Substitutions in a minibinder against a Cthe-2314-like HEPN domain-containing protein

The target, a Cthe-2314-like HEPN domain-containing protein from Nitrobacteraceae (possibly one domain of it): MTVAGNPEWKDACAVIGEIALLYTALDHQVNHIVIEVMSLAPSPLLEPVVATLDTRQKIEMLKAHAKHIRQKDWKKAVQTHADRMERIARIRNAACHTPLVPKSKGGFEFAPAAASKLLKSITIIDREKYTSDRLTLEQVREAIPVAEKTLGGGENILDNFRKLRTEMARRKLISAK

The starting binder, 63 residues long: METIKEILKKMAELTRLIRKLLAEGDPSNREKIYSLFYKLRELNFKLKSSEEFQEIFDTIEKQ

Predicted structure:
């Protein structure tokens, strides 16, 4: 089967590609957010350590830090960001690991989940629920503006914690470098 | 009770130790590096939750 020049294939690729690129930007950004939330004097050597953590570990770090932030607005901003990243990560992961197959009437849809994972989870498996929980291209499309907004929210968090670091340096509590 | 200056001094020491271990390039240091990184996280929890640190947050939000 050829998909070259098919506008519905190009549309599906554009949707999946956009969420994947936005997720990559979010995952890169969260490395810096963790560093700023955890450290008041950023070190280039801390970035390699944070970058080796998987996204779930980084989200958990943000949630843990939010519990200890006493300022209400900053606490809520960090918690909200972690929650949004978690949702976007799940959608991107599903979209990037579920094949697209042609529909009988034209267009493309995500295939059902792989049977091998179903067989490995036999004790908890609800076969009809499993097959009815299909990912849709519309769900991925709807996540794109959420991911864009989340990226902007992440920049606001970075700006605020950088102001905090600058104030700490002004008070001579940390090095200006 | 530790002051934020004392906590920050400990955090800087842990950061310097992590830097030293990374520069050695020895893969066997990986678990130690992560252990020190999680100690840094715990100190940061203590820092962020302190009353003294809350005043700094308030100053930034009011200005």
């Amino acid at each position: 089967m050829t998909v070259a020049g098919n506008p519905e294939w190009k549309d599906a690729c554009a949707v999946i590609g956009e969420i994947a690129l936005l997720y990559t930007a979010l995952d890169h950004q969260v490395n810096h957010i963790v560093i700023e939330v955890m450290s008041l004097a950023p070190s280039p050597l801390l970035e390699p350590v944070v970058a080796t953590l998987d996204t779930r570990q980084k989200i958990e770090m943000l949630k843990a830090h939010a519990k200890h932030i006493r300022q209400k607005d900053w606490k809520k901003a960090v918690q909200t960001h972690a929650d949004r990243m978690e949702r976007i990560a799940r959608i991107r992961n599903a979209a990037c690991h579920t094949p697209l197959v042609p529909k009988s009437k034209g267009g493309f849809e995500f295939a059902p989940a792989a049977a091998s994972k179903l067989l490995k989870s036999i004790t908890i498996i609800d076969r009809e629920k499993y097959t009815s929980d299909r990912l849709t291209l519309e769900q991925v499309r709807e996540a794109i503006p959420v991911a864009e907004k989340t990226l902007g929210g992440g920049e606001n968090i970075l700006d605020n914690f950088r102001k905090l670091r600058t104030e700490m340096a002004r008070r001579k509590l940390i090095s200006a470098k | 009770m530790e002051t934020i200056k004392e906590i920050l001094k400990k955090m800087a020491e842990l950061t310097r130790l992590i830097r030293k271990l990374l520069a050695e390039g020895d893969p066997s240091n990986r678990e130690k590096i992560y252990s020190l990184f999680y100690k840094l996280r715990e100190l940061n929890f203590k820092l962020k939750s302190s009353e003294e640190f809350q005043e700094i947050f308030d100053t930034i939000e009011k200005q």

The binder has three helices. Helix 1 meets target L45, L46 and L173. Helix 2 crosses hydrophobic target residues M38, V49 and M61, then reaches target H65 and H68. Helix 3 lies along target R70, W74, L164 and R171. All structures and binding outcomes here are computational estimates, and none has been measured. Each variant is made from, and compared with, the best design so far, and substitutions are carried forward only where stated.

1. Problem: What does I33P do in helix 2? Solution: It is predicted to be harmless. Isoleucine rests against target V49, whereas proline has no lasting contact, which suggests that this small hydrophobic contact is dispensable.

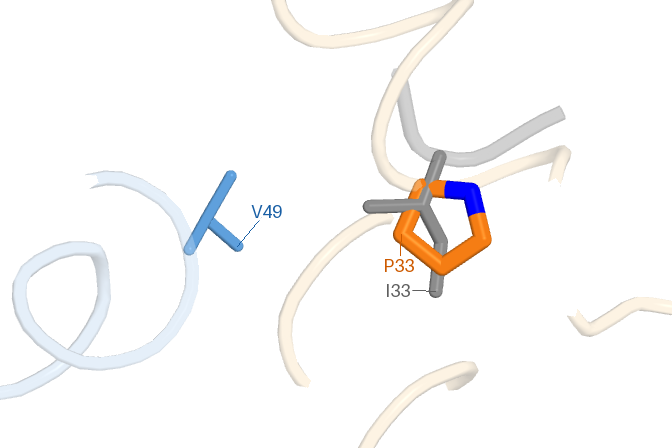
I33P beside target V49, with the old side chain gray, the new one orange and the target blue. These views use one predicted model apiece and draw its polar contacts as dashes; the text follows the consensus of the predictions, so the two can differ.

2. Problem: How do Y34H and F37T fare together in helix 2? Solution: The pair is predicted to be harmful. Y34 touches target V49 and hydrogen-bonds to target T52, while F37 nestles among target M38, V49, V50 and M61. Their smaller, more polar replacements only graze this surface. Lost hydrophobic packing is the likely cause, though neither substitution is isolated.

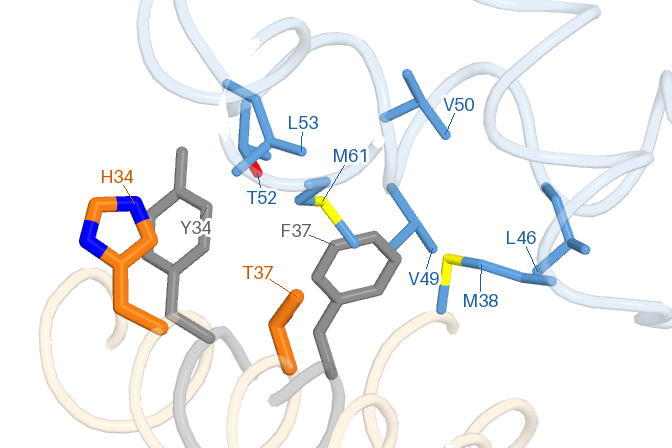
Y34H and F37T with target M38, V49, V50, T52 and M61.

3. Problem: What follows from F57M in helix 3? Solution: It is predicted to be very helpful and is carried forward. Methionine keeps the ring's contacts with target Q71, W74 and L164, gives up target I69, and hydrogen-bonds through its backbone to W74. Binder K48 picks up I69 and a backbone hydrogen bond with target R70. A flexible side chain may let this region settle more closely.

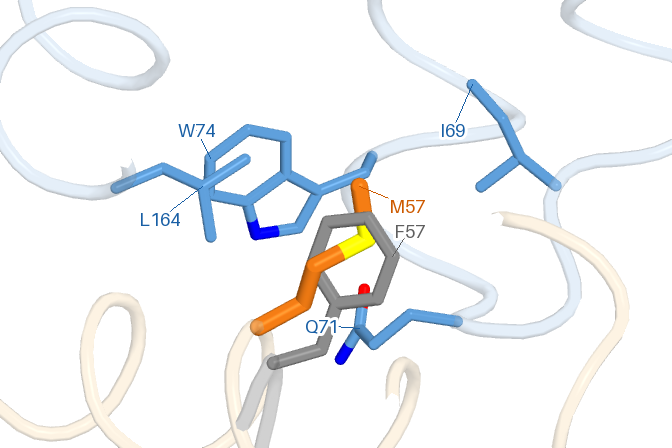
F57M among target I69, Q71, W74 and L164.

4. Problem: What is the effect of F45H in helix 2? Solution: This substitution is predicted to be very harmful. F45 lies against target A64, H65 and H68, and with histidine the binder cannot be placed reliably. This patch probably needs a more hydrophobic partner.

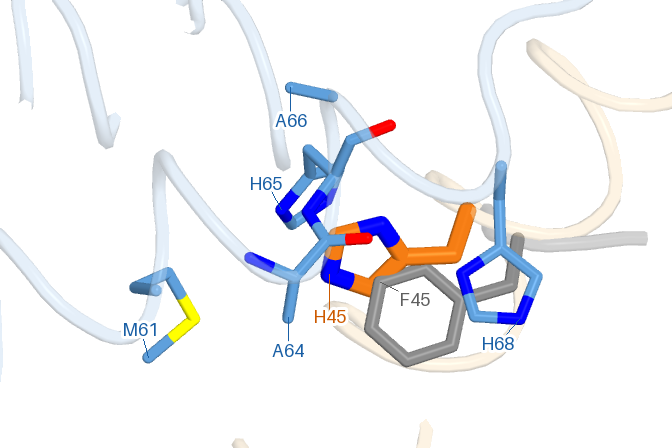
F45H overlaid on the earlier pose, near target A64, H65 and H68.

5. Problem: What happens with R19Y in helix 1 and E61R in the tail? Solution: Together they are predicted to be very harmful, leaving no dependable model of the complex. R19 hydrogen-bonds to target S43, and E61 to target W74. Losing these bonds may outweigh any relief of repulsion between E61 and target D73, but the blame cannot be divided.

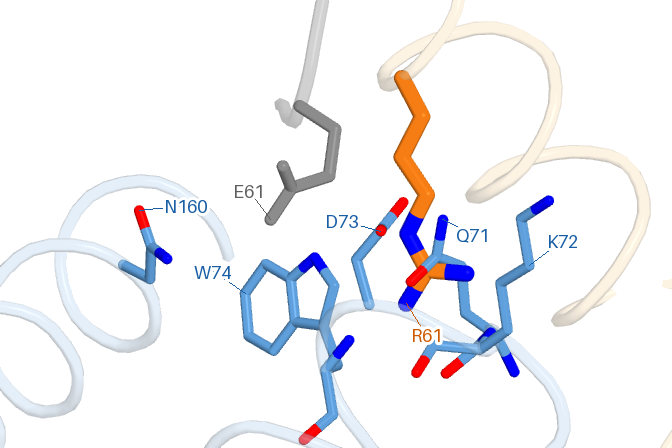
E61R overlaid on the earlier pose, near target Q71, D73 and W74.

6. Problem: How does A12S in helix 1 fare? Solution: The change is predicted to be harmless. Neither alanine nor serine stays in touch with the target, so the added hydroxyl appears to have little to disturb.

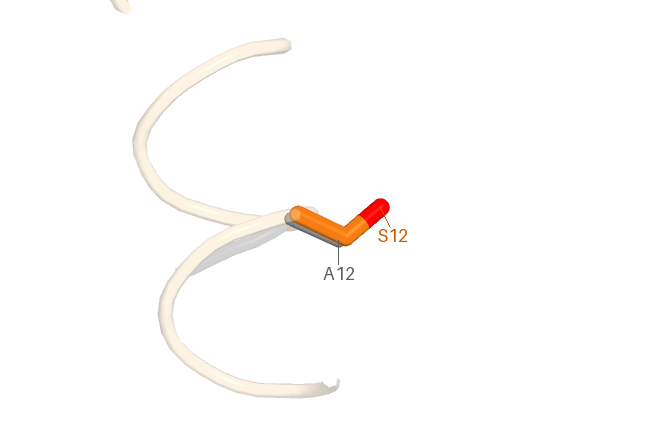
A12S, with no target residue near enough to draw.

7. Problem: What comes of S50G, in the loop before helix 3, combined with M57F? Solution: The combination is predicted to be very harmful. S50 only brushes target R70, whereas M57 fits against target Q71, W74 and L164; the variant finds no convincing placement. Restoring phenylalanine undoes the gain of variant 3, and glycine may also loosen the loop.

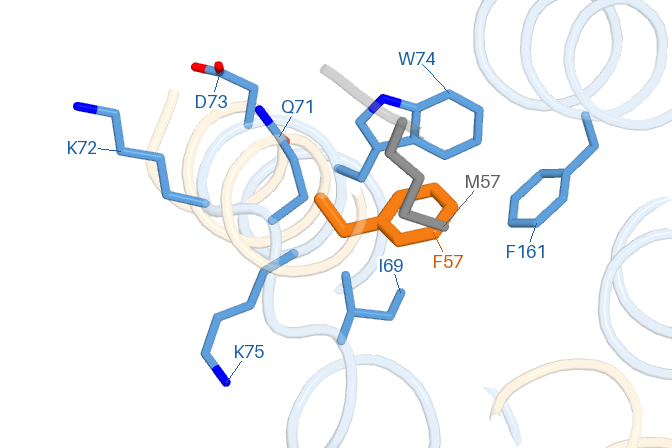
M57F overlaid on the earlier pose, near target I69, Q71, W74 and F161.

8. Problem: What about T15R in helix 1 with M57I? Solution: This pair is predicted to be very harmful, and its position on the target is uncertain. Arginine brings bulk and charge where T15 skims target L46, while branched isoleucine may fit less well than methionine between target W74 and L164. Either could be responsible.

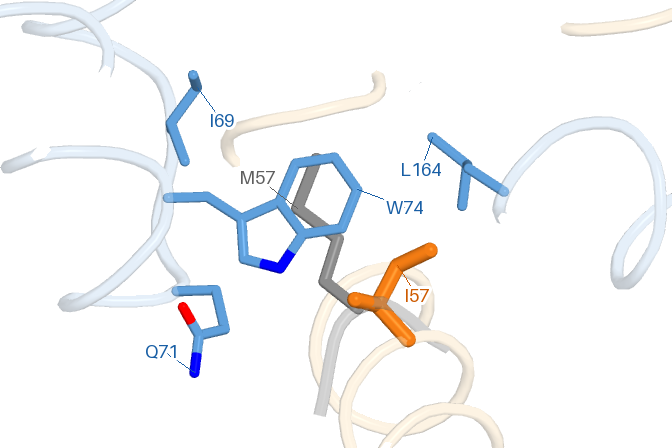
M57I overlaid on the earlier pose, among target I69, Q71, W74 and L164.

9. Problem: What does R41L do in helix 2? Solution: It is predicted to be harmless. Arginine leans on target M38, M61 and H65 without forming a salt bridge. Leucine retains only M38, so neither the charge nor the full reach seems necessary.

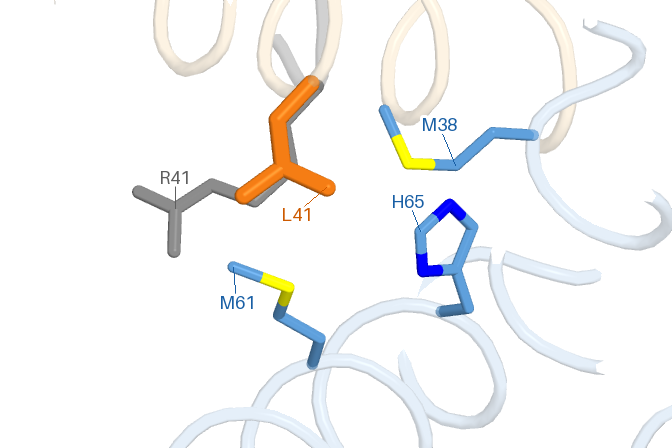
R41L beside target M38, M61 and H65.

10. Problem: How do K48W in helix 2 and E55K in helix 3 fare? Solution: They are predicted to be harmful together. Tryptophan reaches additional hydrophobic target residues, L40, W74 and L164, but the hydrogen bonds from position 48 to the target backbone at V37 and R70 disappear. E55K removes a salt bridge with target R171. The added packing apparently cannot repay the polar losses.

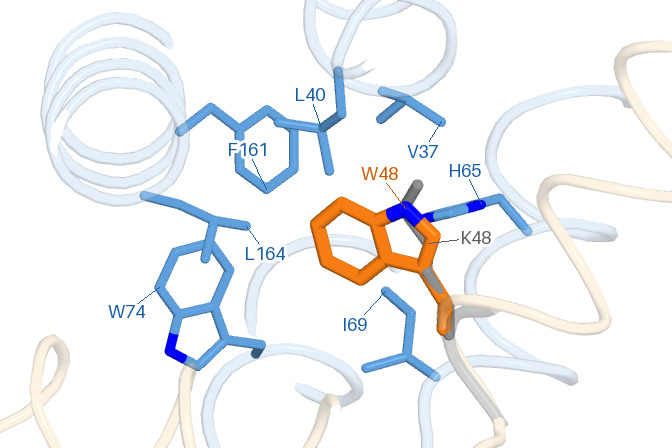
K48W among target V37, L40, H65, I69, W74, F161 and L164.

11. Problem: What results from F37W in helix 2 with I60G in helix 3? Solution: The result is predicted to be very harmful. The binder shifts, with position 37 leaving target M38, V49, V50 and M61, and position 60 leaving target W74, K163, L164 and E167. Tryptophan may be too large, while glycine offers no side chain and tends to weaken helices; their shares are unknown.

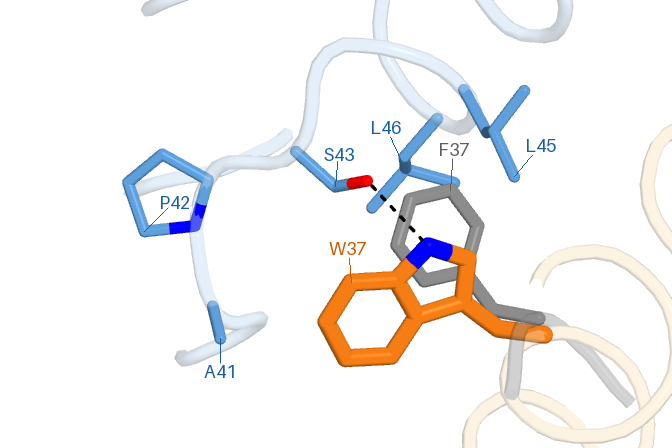
F37W with the binders superimposed, near target A41, P42, S43, L45 and L46.

12. Problem: What is the effect of I56F in helix 3? Solution: Phenylalanine here is predicted to be very harmful. I56 sits against target L164 and R171, and no trustworthy arrangement emerges once it is replaced. Both side chains are hydrophobic, so the ring's size or shape is the likely difficulty.

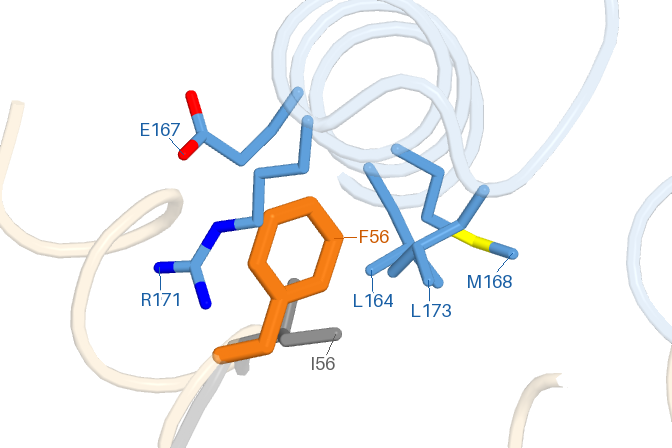
I56F overlaid on the earlier pose, near target L164, E167, M168 and R171.

13. Problem: What do I60V in helix 3 and K62F in the tail do? Solution: They are predicted to be helpful, and both join the best design so far. Valine preserves isoleucine's contacts. Where lysine has no regular partner, F62 meets target W74, A77, I157 and N160, and the backbone of binder Q63 hydrogen-bonds to N160. Covering this largely hydrophobic patch plausibly explains the gain, although K62F is not tested alone.

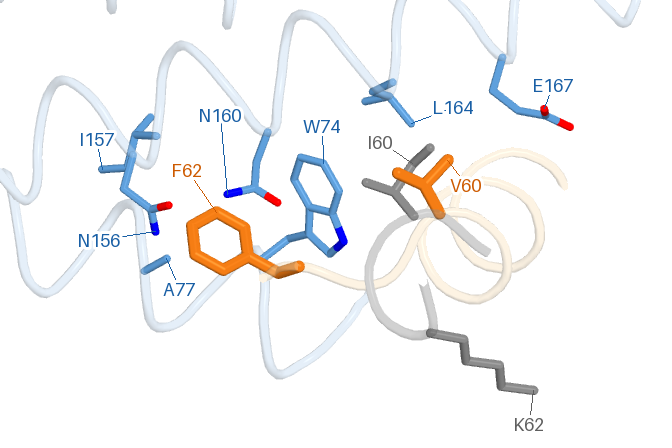
I60V and K62F with target W74, A77, I157, N160, L164 and E167.

14. Problem: How does F45L in helix 2 fare? Solution: Leucine is predicted to be harmless. It touches target A64, H65 and H68 just as phenylalanine does. Taken with F45H, this suggests that hydrophobic character matters more here than an aromatic ring.

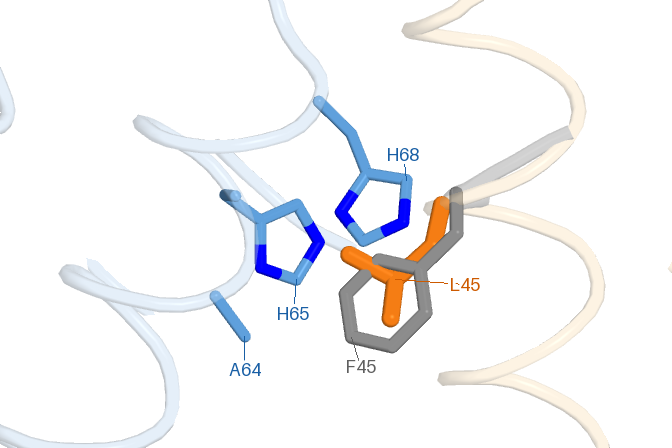
F45L beside target A64, H65 and H68.

15. Problem: What follows from R41M in helix 2? Solution: The substitution is predicted to be harmless. Methionine keeps the contact with target M61 and trades target M38 for H65. As with leucine, an uncharged side chain seems to serve about as well as arginine.

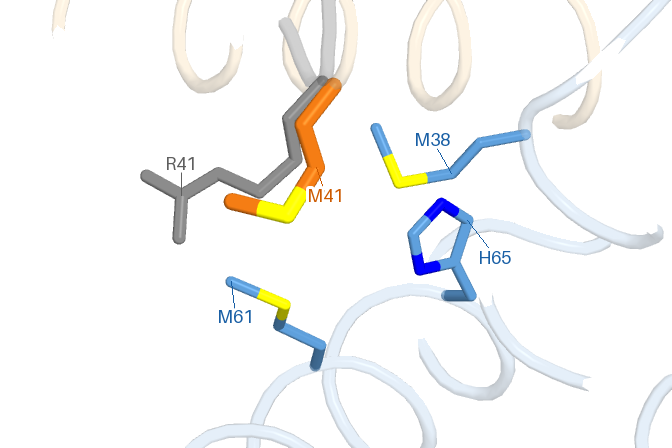
R41M beside target M38, M61 and H65.

16. Problem: What happens when R41M and F45L are combined? Solution: The pair is predicted to be harmless. Each residue repeats its separate behavior, M41 meeting target M61 and H65, and binder L45 meeting target A64, H65 and H68. Sharing H65 brings no evident cooperation.

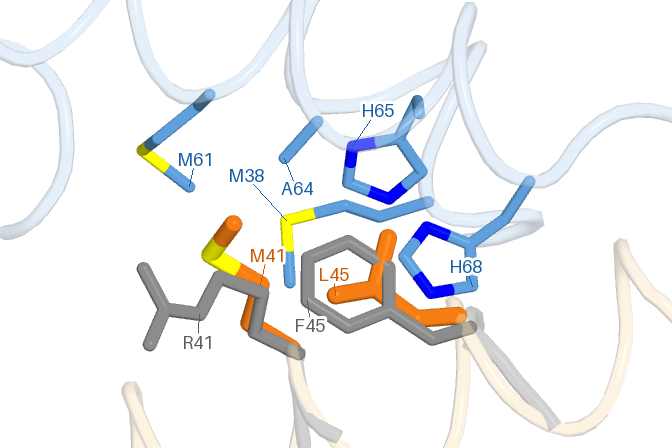
R41M and F45L with target M38, M61, A64, H65 and H68.

17. Problem: What does K48Y do in helix 2? Solution: It is predicted to be harmless. Tyrosine preserves the hydrogen bonds to the target backbone at V37 and R70, which variant 10 loses, and adds packing against target H65 and F161. The contacts do not explain why this brings no gain.

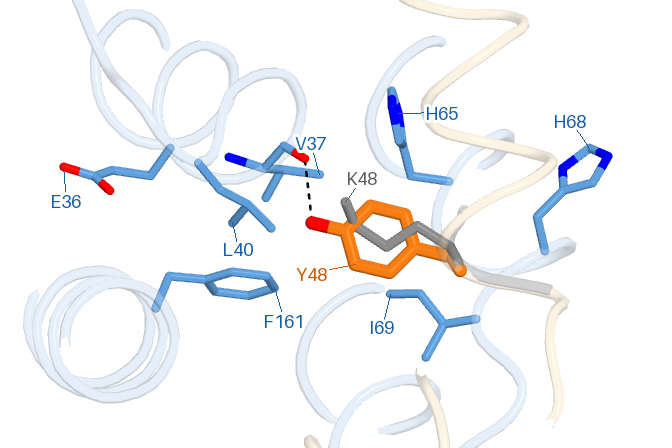
K48Y among target V37, H65, I69 and F161.

18. Problem: How do L22M in helix 1 and F53M in helix 3 fare? Solution: Together they are predicted to be helpful and are carried forward. M22 keeps target P48 and V49 and adds target L45, which binder A23 now also touches. M53 retains phenylalanine's contacts with target L164 and M168. Flexible hydrophobic chains may follow these surfaces better, but neither substitution can be credited separately.

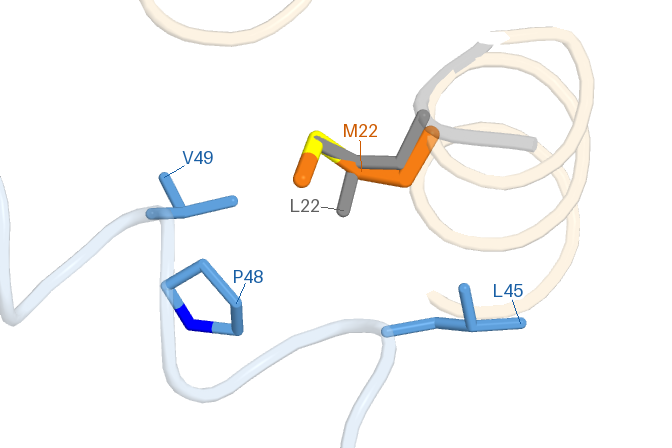
L22M beside target L45, P48 and V49.

19. Problem: What comes of L8R in helix 1 with V60P in helix 3? Solution: The combination is predicted to be very harmful, with no reliable binding arrangement. Arginine puts charge where L8 meets hydrophobic target M168, L173 and I174. Proline may distort the helix where V60 meets target W74 and L164. Either change could account for the loss.

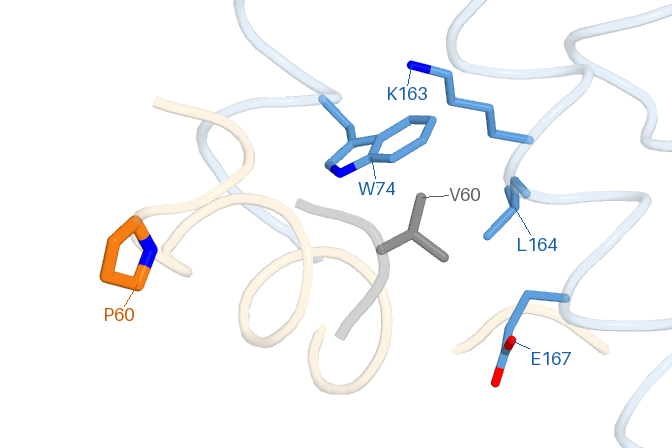
V60P overlaid on the earlier pose, near target W74, K163, L164 and E167.

The best design overall is variant 18, which carries L22M, F53M, F57M, I60V and K62F. Its interface is modelled with confidence, and it is predicted to be far better than the start.

Its sequence: METIKEILKKMAELTRLIRKLMAEGDPSNREKIYSLFYKLRELNFKLKSSEEMQEIMDTVEFQ

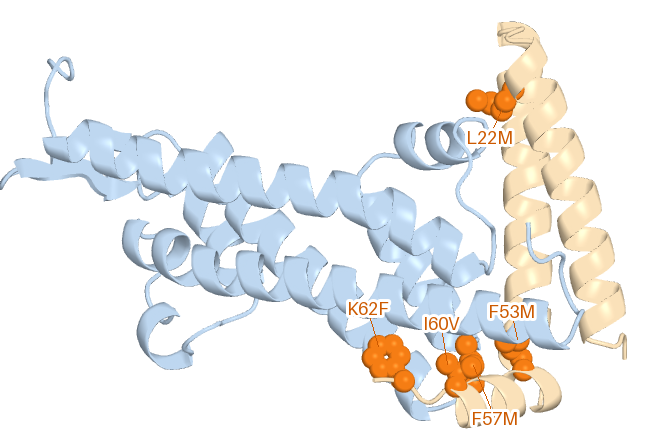
The final complex, with the target pale blue, the binder pale orange and the substituted side chains as orange spheres.

Against this target, the predictions favor hydrophobic side chains of well-matched size, especially around target W74 and L164. Methionine at binder position 57 has the clearest support. Phenylalanine at 62 with valine at 60, and methionines at 22 and 53, are favored as pairs. Position 56 prefers isoleucine to phenylalanine, and 45 accepts phenylalanine or leucine.

Evidence from paired substitutions also favors keeping binder L8, Y34 and F37 for packing, R19 and E61 for hydrogen bonds, and E55 opposite target R171. At binder position 48, lysine or tyrosine preserves the hydrogen bonds to the target backbone, while positions 12, 33 and 41 tolerate the changes tried. The predictions argue against histidine at 45 and phenylalanine at 56 or 57 and, less certainly, against charge at 8, a much smaller or larger residue at 37, and glycine or proline at 60.